# Substitutions in a minibinder against a nuclear transport factor 2 family protein

The target is a nuclear transport factor 2 family protein from Bacillaceae.

Target sequence: MKILNDYFYLFDQAGQDPKAMDELLSLFSPKVEIVLNGAKQIGFENFIKAFYSNNAEVKHMFEKWMLNDQSGYYETNWAVCGKTIQGKVYALSGIDRAKLNEEGKIVYLENIPSDKTIFNKYS

Starting minibinder: SEEQERLVERFWRLIKVYLAAEPSHRERLQAQAEKARAAVAEALEEEPEFANTYGALLFMLDVQLPALASGERVGREPRPDAEEMLREYEEAVR

The predicted pose of the binder on its target:
């Protein structure tokens, strides 16, 4: 799924390339529902800006996005290797779920990490 | 642990080398991925308290890096110094 693959590719570039940040934000409906380990918010911009206020660089890897016919969501397993602004390197994994509208914009994005504490640092 | 941090840093360097690499580097990249995987698998047995971290590295080595090595993702961030990067990585982990 090209737009969902581009989400990860642009995510990784957005911290260093303002054009990539603009393209990343353009993938989303303005009222996208974001669910981070069960915590809901509207809009993607606050999340990505908070993320890059704590992280200097990341590289995501992910499996092929698969449509779940019963739920109507796309799903993938992912892993990420990253470096914090303090220089600490880390690796994490999890599951993302996504839904697109008829225009191909992301209207729902859920992140389910294997380590449930990773989103505490974005609040 | 220092060993966990060292392995994550080693893998961080490897993924950057993969993204810069040329198709001619494929066999060398596969050899390095196999060596990295063995080191992470051993660390998981010795330090199971870091299973989430080591599992993420194994996921990336088992699922994603072979796709990179097969050409799907090799050279997505091409650099003119790709051979030097790979050589320096190989020397550093020798």
């Amino acid at each position: 799924m090209k737009i969902l693959n581009d989400y990860f590719y642009l995510f990784d570039q957005a911290g260093q390339d303002p054009k990539a940040m603009d393209e990343l934000l353009s993938l989303f409906s303005p009222k996208v529902e974001i669910v981070l380990n069960g915590a809901k918010q509207i809009g993607f911009e606050n999340f990505i800006k908070a993320f890059y206020s704590n992280n200097a660089e990341v590289k995501h890897m992910f499996e092929k996005w698969m449509l779940n016919d019963q739920s109507g969501y796309y799903e993938t397993n992912w892993a990420v290797c990253g470096k914090t602004i303090q220089g600490k390197v880390y690796a994490l994994s999890g599951i993302d779920r996504a839904k697109l509208n008829e225009e191909g914009k992301i209207v729902y994005l859920e992140n389910i990490p294997s380590d449930k504490t990773i989103f505490n640092k974005y609040s | 642990s220092e060993e966990q941090e060292r392995l994550v840093e080693r893998f961080w360097r490897l993924i950057k080398v993969y993204l810069a690499a040329e198709p001619s580097h494929r066999e060398r990249l596969q050899a390095q991925a196999e060596k990295a995987r063995a080191a992470v698998a051993e660390a998981l047995e010795e330090e199971p308290e870091f299973a989430n971290t080591y599992g993420a590295l194994l996921f990336m080595l088992d699922v994603q890096l072979p796709a990179l090595a097969s050409g799907e993702r090799v050279g997505r961030e091409p650099r003119p110094d790709a051979e030097e990067m790979l050589r320096e990585y190989e020397e550093a982990v020798r």

All structures and effects described here are predictions from a structural model, and none has been verified by experiment.

## F59D

In the starting design, our first parent, F59 on helix 3 lies against the target's E63, N77, W78 and A79. Versus the parent, the F59D mutant is probably a far weaker binder.

The aspartate trades those contacts for a hydrogen bond to target S93. The binder also loses I15's contact with target K59 and Q64's hydrogen bond to the target's F62 backbone. A small charged group apparently cannot replace a broad nonpolar ring.

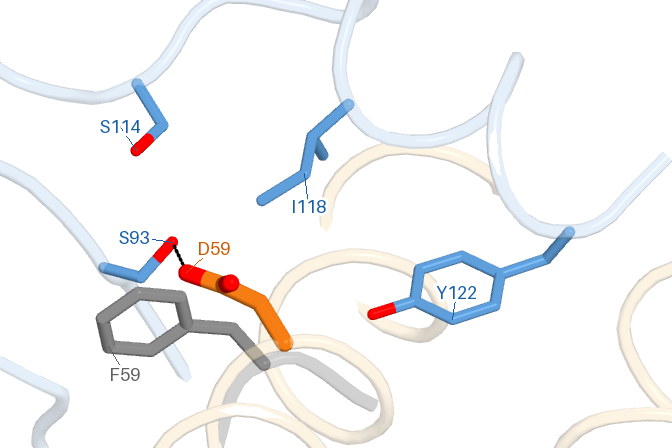
F59D near target S93, S114, I118 and Y122, with the old binder laid onto the new pose, the old side chain gray, the new one orange and target residues blue. Dashes in these pictures mark polar contacts in a single prediction; the text goes by what most predictions agree on, which may be fewer bonds.

## L57V

Binder L57, also on helix 3, rests against A91 in a target strand. By the model's reckoning, the L57V mutant is a stronger binder than the parent, and it becomes the new parent.

Valine only grazes A91. Binder M60 gains contact with target C81, while binder Q64 lets go of target F62, and binder L65 of target M61. The shorter side chain may let the helix settle differently, though the contacts alone do not explain the gain.

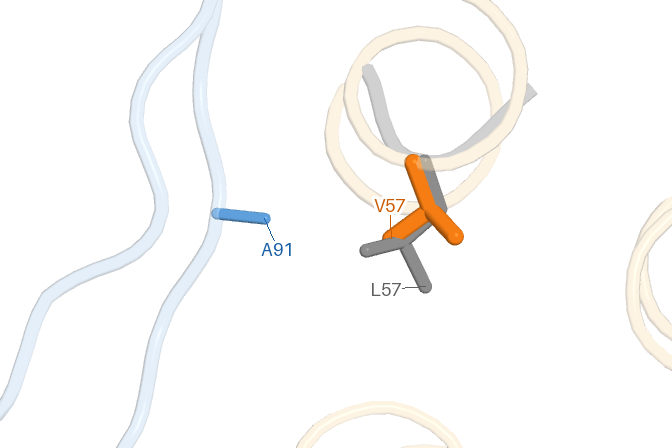
L57V beside target A91.

## V8I

V8, on the binder's helix 1, sits against target V89 and Y90. The V8I mutant is predicted to be affinity-reducing.

Isoleucine keeps the same partners, but helix 3 shifts its contacts: N52 reaches target K116, and F59 exchanges target N77 for F119. The extra carbon may crowd a site that valine already fills.

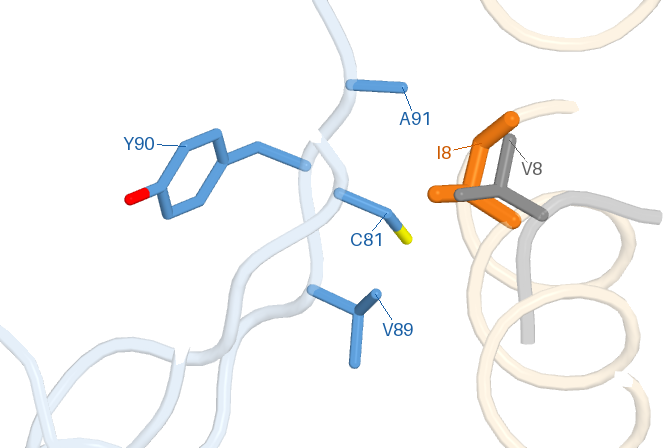
V8I with target C81, V89, Y90 and A91.

## V8A

This substitution shortens the same binder valine that meets target V89 and Y90. Compared with the parent, V8A probably binds much more weakly.

The model cannot place the binder reliably, so there are no new contacts to interpret. Alanine presumably leaves a hydrophobic space unfilled. With both a larger and a smaller side chain faring worse, the site appears sensitive to size.

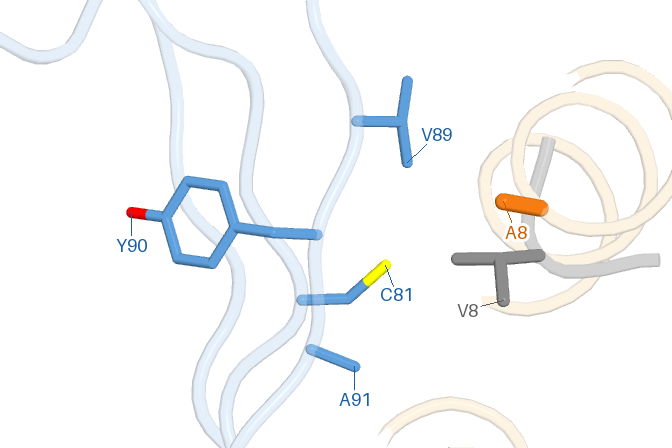
V8A with target C81, V89, Y90 and A91.

## V57R

The parent's V57 makes only light contact with target A91. By the model's reckoning, V57R is a far weaker binder than the parent.

No dependable binding arrangement emerges. A light contact need not mean spare room: arginine is long and charged, and is probably hard to fit where valine already does better than leucine.

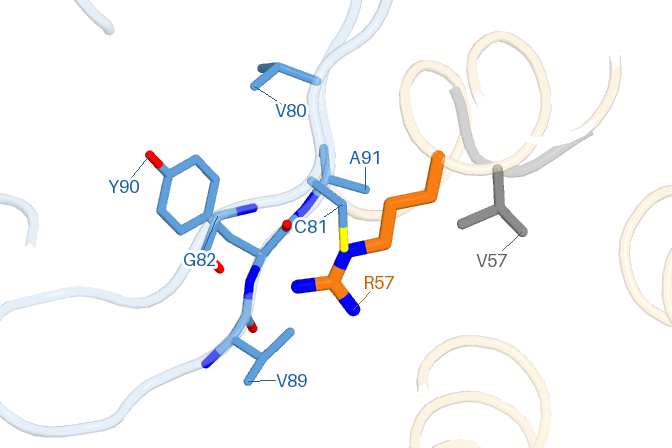
V57R laid onto the parent's pose, with target V80, C81, G82, V89, Y90 and A91.

## R76V

R76, in a binder loop, leans on Y9 in a target helix. The prediction classes R76V as affinity-neutral, and the parent is kept.

Valine has no consistent partner on the target, but binder R73 now forms a hydrogen bond to Y9. Either the original contact is worth little or this neighbor compensates for it.

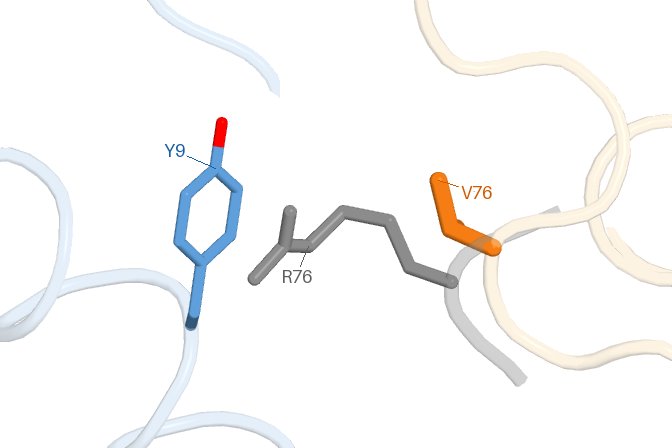
R76V near target Y9.

## F59Y/R76M

Two binder residues change together: F59, which covers target E63, N77, W78 and A79, and R76, which touches target Y9. Versus the parent, F59Y/R76M is probably the weaker binder.

Tyrosine hydrogen-bonds to target E63 and contacts A79 and I118, leaving N77 and W78. Methionine stays against Y9, and binder W12 loses target K83. Since position 76 tolerates valine, the ring's new hydroxyl is the likelier cause, but this pair cannot establish that.

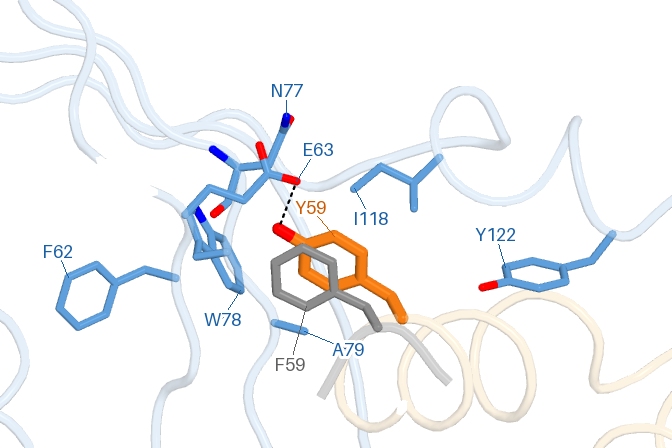
F59Y with target F62, E63, N77, W78, A79, I118 and Y122.

## F59N

Here the binder's F59, with its contacts to target E63 and N77 through A79, becomes asparagine. The model expects F59N to bind far more weakly than the parent.

Asparagine just brushes A79, and the binder shifts on the target. Because this neutral side chain fares poorly too, charge alone is unlikely to explain the aspartate result. Both lack the ring's nonpolar surface.

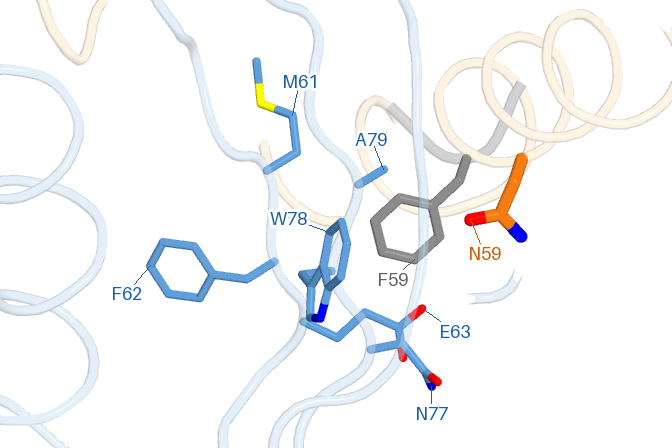
F59N with target M61, F62, E63, N77, W78 and A79.

## M60R

Binder M60, on helix 3, nestles among target M61, A79, V80 and C81. The M60R mutant is predicted to be strongly affinity-reducing.

The model finds no trustworthy placement for it. Arginine is long and flexible like methionine, but burying its charge in this nonpolar patch would mean giving up water with little in return.

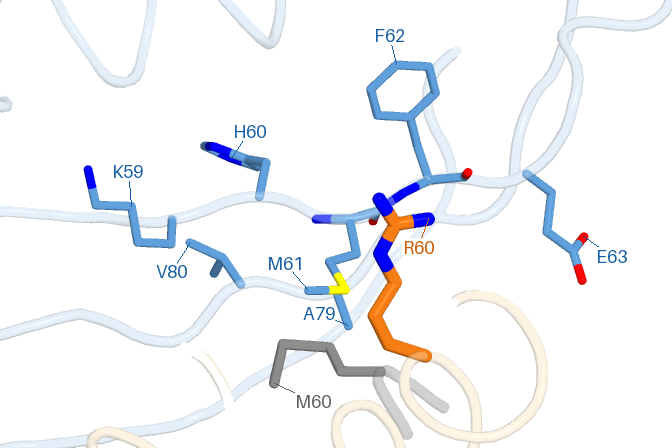
M60R laid onto the parent's pose, with target K59, H60, M61, F62, E63, A79 and V80.

## K16E/Y18Q

On the binder's helix 1, K16 forms a salt bridge with target E57 and touches target K59, while Y18 lies against target M61. Relative to the parent, K16E/Y18Q is probably the weaker binder.

The new glutamate puts a negative charge near target E57, and the glutamine makes no lasting target contact. Binder L44 and D62 pick up target Y122, and binder F59 picks up F119, evidently without making up the loss. Charge repulsion, lost aromatic contact or both could be responsible.

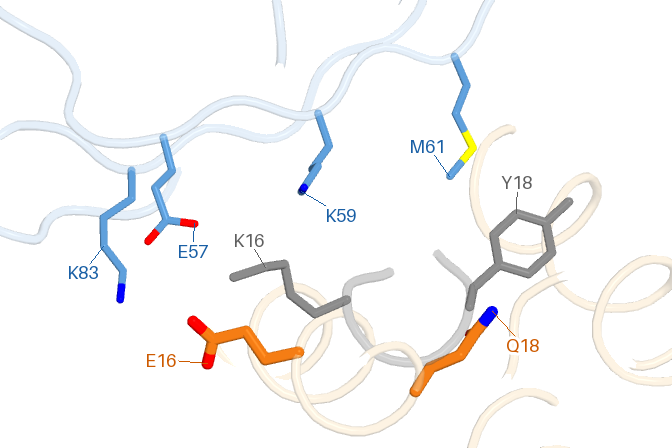
K16E/Y18Q with target E57, K59, M61 and K83.

## F59H

This mutant puts histidine in place of binder F59, the ring over target E63, N77, W78 and A79. By the model's reckoning, F59H is a much weaker binder than the parent.

Histidine retains only E63, through a hydrogen bond. Binder Q64 gains hydrogen bonds to the target backbone at F62 and N77, while binder M60 loses target C81. The site seems to need a large nonpolar ring, and added hydrogen bonds do not rescue a smaller, polar one.

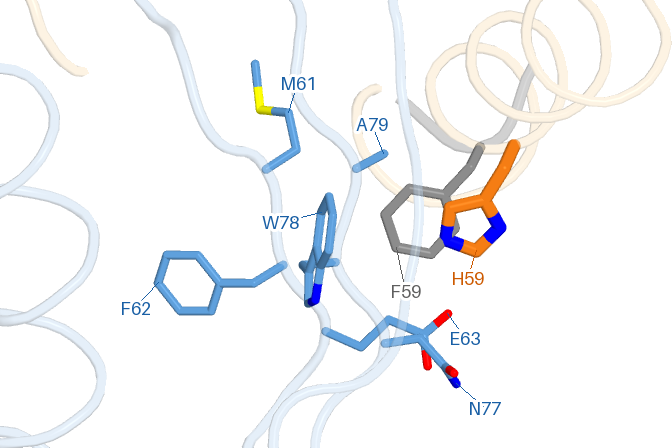
F59H with target M61, F62, E63, N77, W78 and A79.

## E9F

Binder E9, on helix 1, touches target V89. The prediction classes E9F as strongly affinity-reducing.

Phenylalanine also touches V89, and the contacts offer no explanation for the drop. Placing a hydrophobic residue beside a hydrophobic partner does not guarantee an improvement.

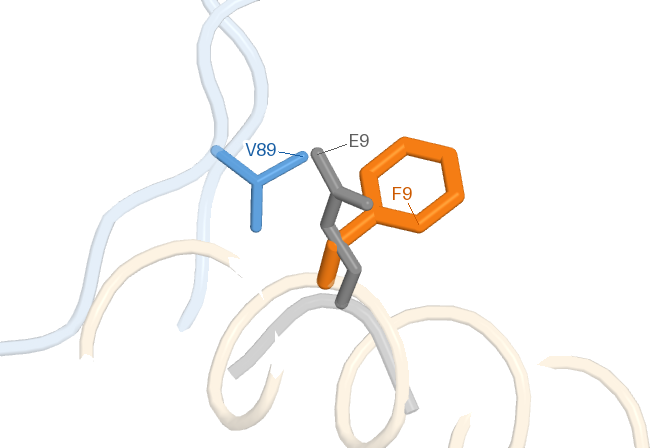
E9F beside target V89.

## A56I

A56, on the binder's helix 3, fits against target A91 and L92. Versus the parent, A56I is probably a far weaker binder.

Isoleucine keeps both partners and adds target F119. Elsewhere, binder W12, I15 and F59 lose target K83, C81 and E63, respectively. The bulkier side chain may act as a wedge, gaining a local contact while loosening both binding helices.

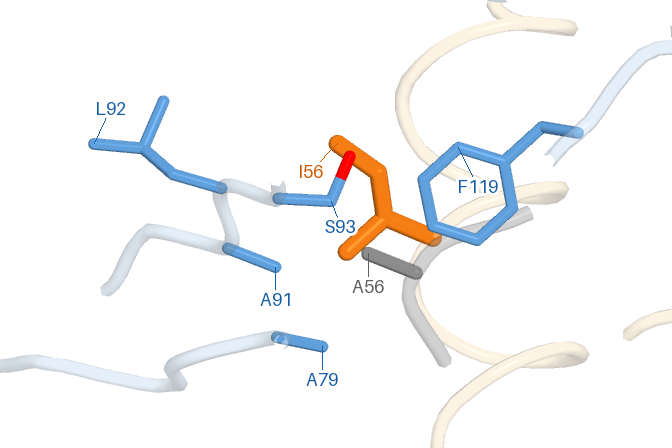
A56I with target A79, A91, L92, S93 and F119.

## L19E/M60W

Binder L19, on helix 1, rests on target K59, and binder M60 contacts target M61, A79, V80 and C81. The model rates L19E/M60W a weaker binder than the parent.

Glutamate makes only slight contact with K59, despite their opposite charges. Tryptophan keeps M61 and A79 but misses V80 and C81, perhaps because its rigid ring cannot follow methionine's path. Either substitution could account for the decline.

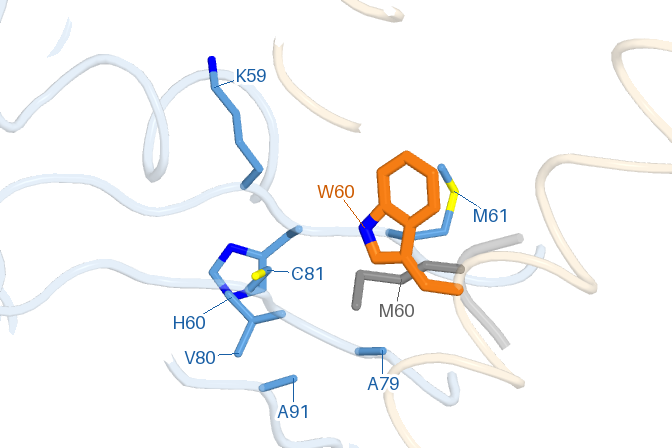
M60W with target K59, H60, M61, A79, V80, C81 and A91.

## V8P/Q64R

In the parent, V8 meets target V89 and Y90, and Q64 on helix 3 meets target M61. The V8P/Q64R mutant is predicted to be strongly affinity-reducing.

Its position on the target is too uncertain to read contacts from. Proline lacks the backbone hydrogen a helix needs, and position 8 has already proved sensitive. Arginine may also contribute, but its effect cannot be separated.

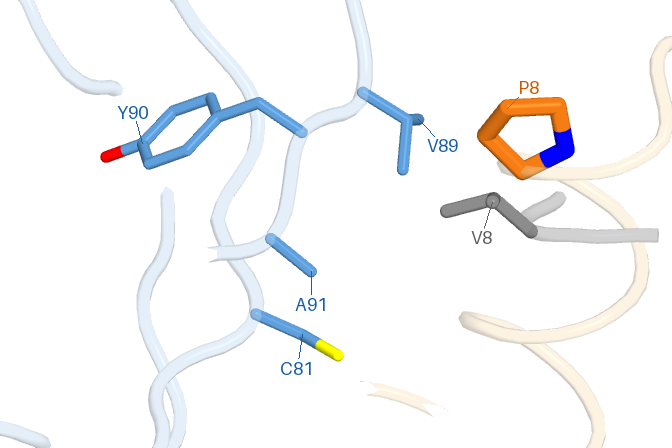
V8P with target C81, V89, Y90 and A91.

## V63L/E77Q

Binder V63, on helix 3, touches target M61, and the binder's loop residue E77 forms a salt bridge with target K59. V63L/E77Q probably binds about as well as the parent, which stays in place.

Leucine contacts target M61 and F62, while glutamine finds no regular partner. Binder L44 gains target Y122, and binder W12 loses target K59. Both substitutions may be harmless, or added nonpolar contact may offset the missing salt bridge.

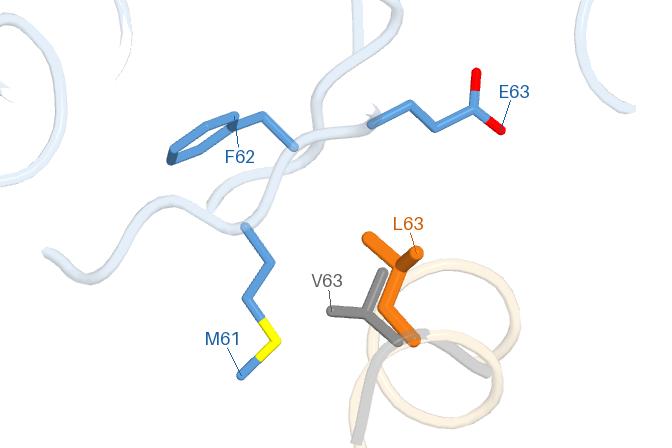
V63L with target M61, F62 and E63.

## E77R

This substitution reverses the charge of binder E77, the salt-bridge partner of target K59. By the model's reckoning, E77R is a weaker binder than the parent.

Arginine only skims target D12 and Q13, and binder W12 loses target K59, G82 and K83. Binder N52 and T53 gain hydrogen bonds to the target backbone at S114 and A91. Given the neutral result for the glutamine-containing mutant, a positive charge near K59 may matter more than the lost bridge.

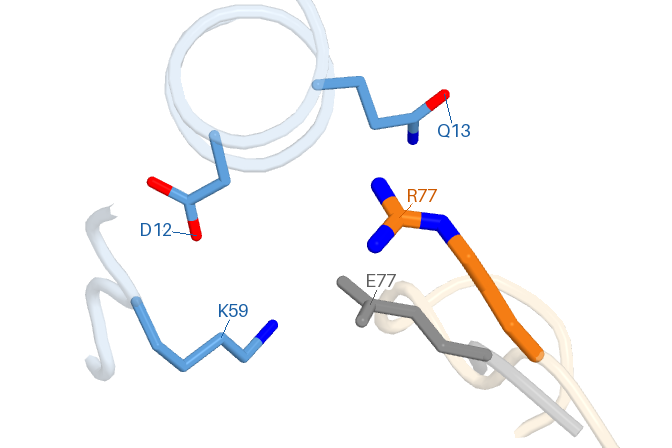
E77R with target D12, Q13 and K59.

## M60Q

Glutamine here replaces binder M60 amid target M61, A79, V80 and C81. The prediction classes M60Q as strongly affinity-reducing.

Glutamine still contacts M61, A79 and V80, and it hydrogen-bonds to the C81 backbone. The partners look much the same, but that bond probably does not repay the cost of burying a polar amide. As with arginine, the result suggests this site wants a nonpolar side chain.

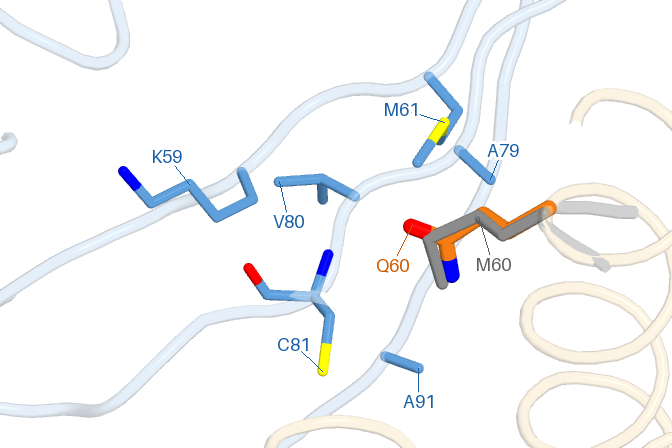
M60Q with target K59, M61, A79, V80, C81 and A91.

## L19F/N52E

Binder L19 lies against target K59, while N52 on helix 3 lightly touches target S114 and D115. Versus the parent, L19F/N52E is probably the stronger binder, and both substitutions are kept.

Phenylalanine spans target K59 and M61, and glutamate grazes S114 and F119. Binder L44 and D62 gain target Y122, and binder E77 adds contact with target K59. Binder K16 loses its salt bridge to target E57, and binder I15 loses target C81. Broader coverage by the ring is a plausible reason for the gain, but neither substitution is tested alone.

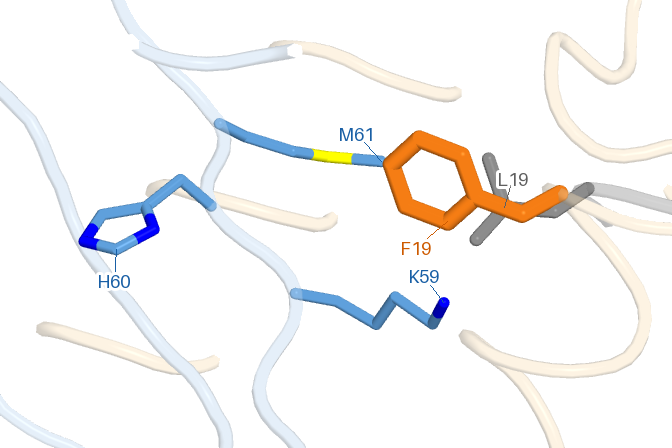
L19F with target K59, H60 and M61.

## The final design

The best design overall carries L19F/N52E/L57V. It is predicted to bind far more strongly than the starting design, and the model is confident in its interface.

Final sequence: SEEQERLVERFWRLIKVYFAAEPSHRERLQAQAEKARAAVAEALEEEPEFAETYGAVLFMLDVQLPALASGERVGREPRPDAEEMLREYEEAVR

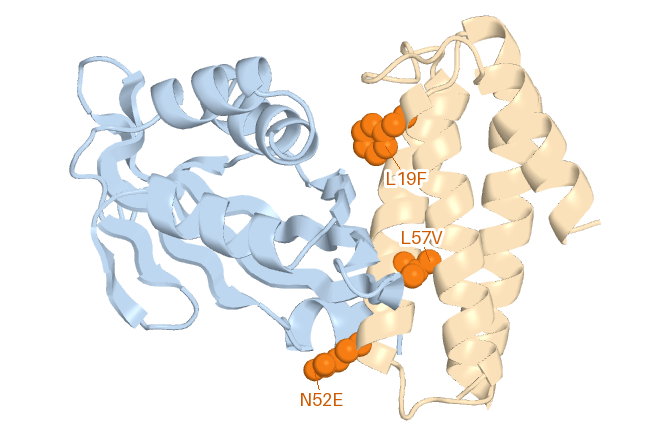
The whole final complex, with the target pale blue, the binder pale orange and the side chains that differ from the start as orange spheres.

## What this target wants from a binder

The predictions favor closely fitted nonpolar side chains against the target's strands. On binder helix 3, that means phenylalanine at 59 over target N77 through A79, and methionine at 60 against target M61 and A79 through C81. Polar replacements fare poorly at both, even when they make hydrogen bonds. Next to target A91, small residues are preferred: alanine at 56 and valine at 57.

On binder helix 1, the predictions favor valine at 8 against target V89 and Y90, and retaining glutamate at 9. Phenylalanine at 19, over target K59 and M61, is supported only together with glutamate at 52. Binder W12 spreads across the target from E57 to K59 and from C81 to K83, and F11 and I15 add nonpolar contact, though none of these is varied.

The edges appear more forgiving. Binder position 76 accepts valine, and each of the salt bridges from K16 and E77 can be lost in a mutant with no overall predicted cost. The predictions argue against burying polar groups at 59 or 60, adding bulk at 56 or 57, resizing the valine at 8, and placing a positive charge at 77 near target K59.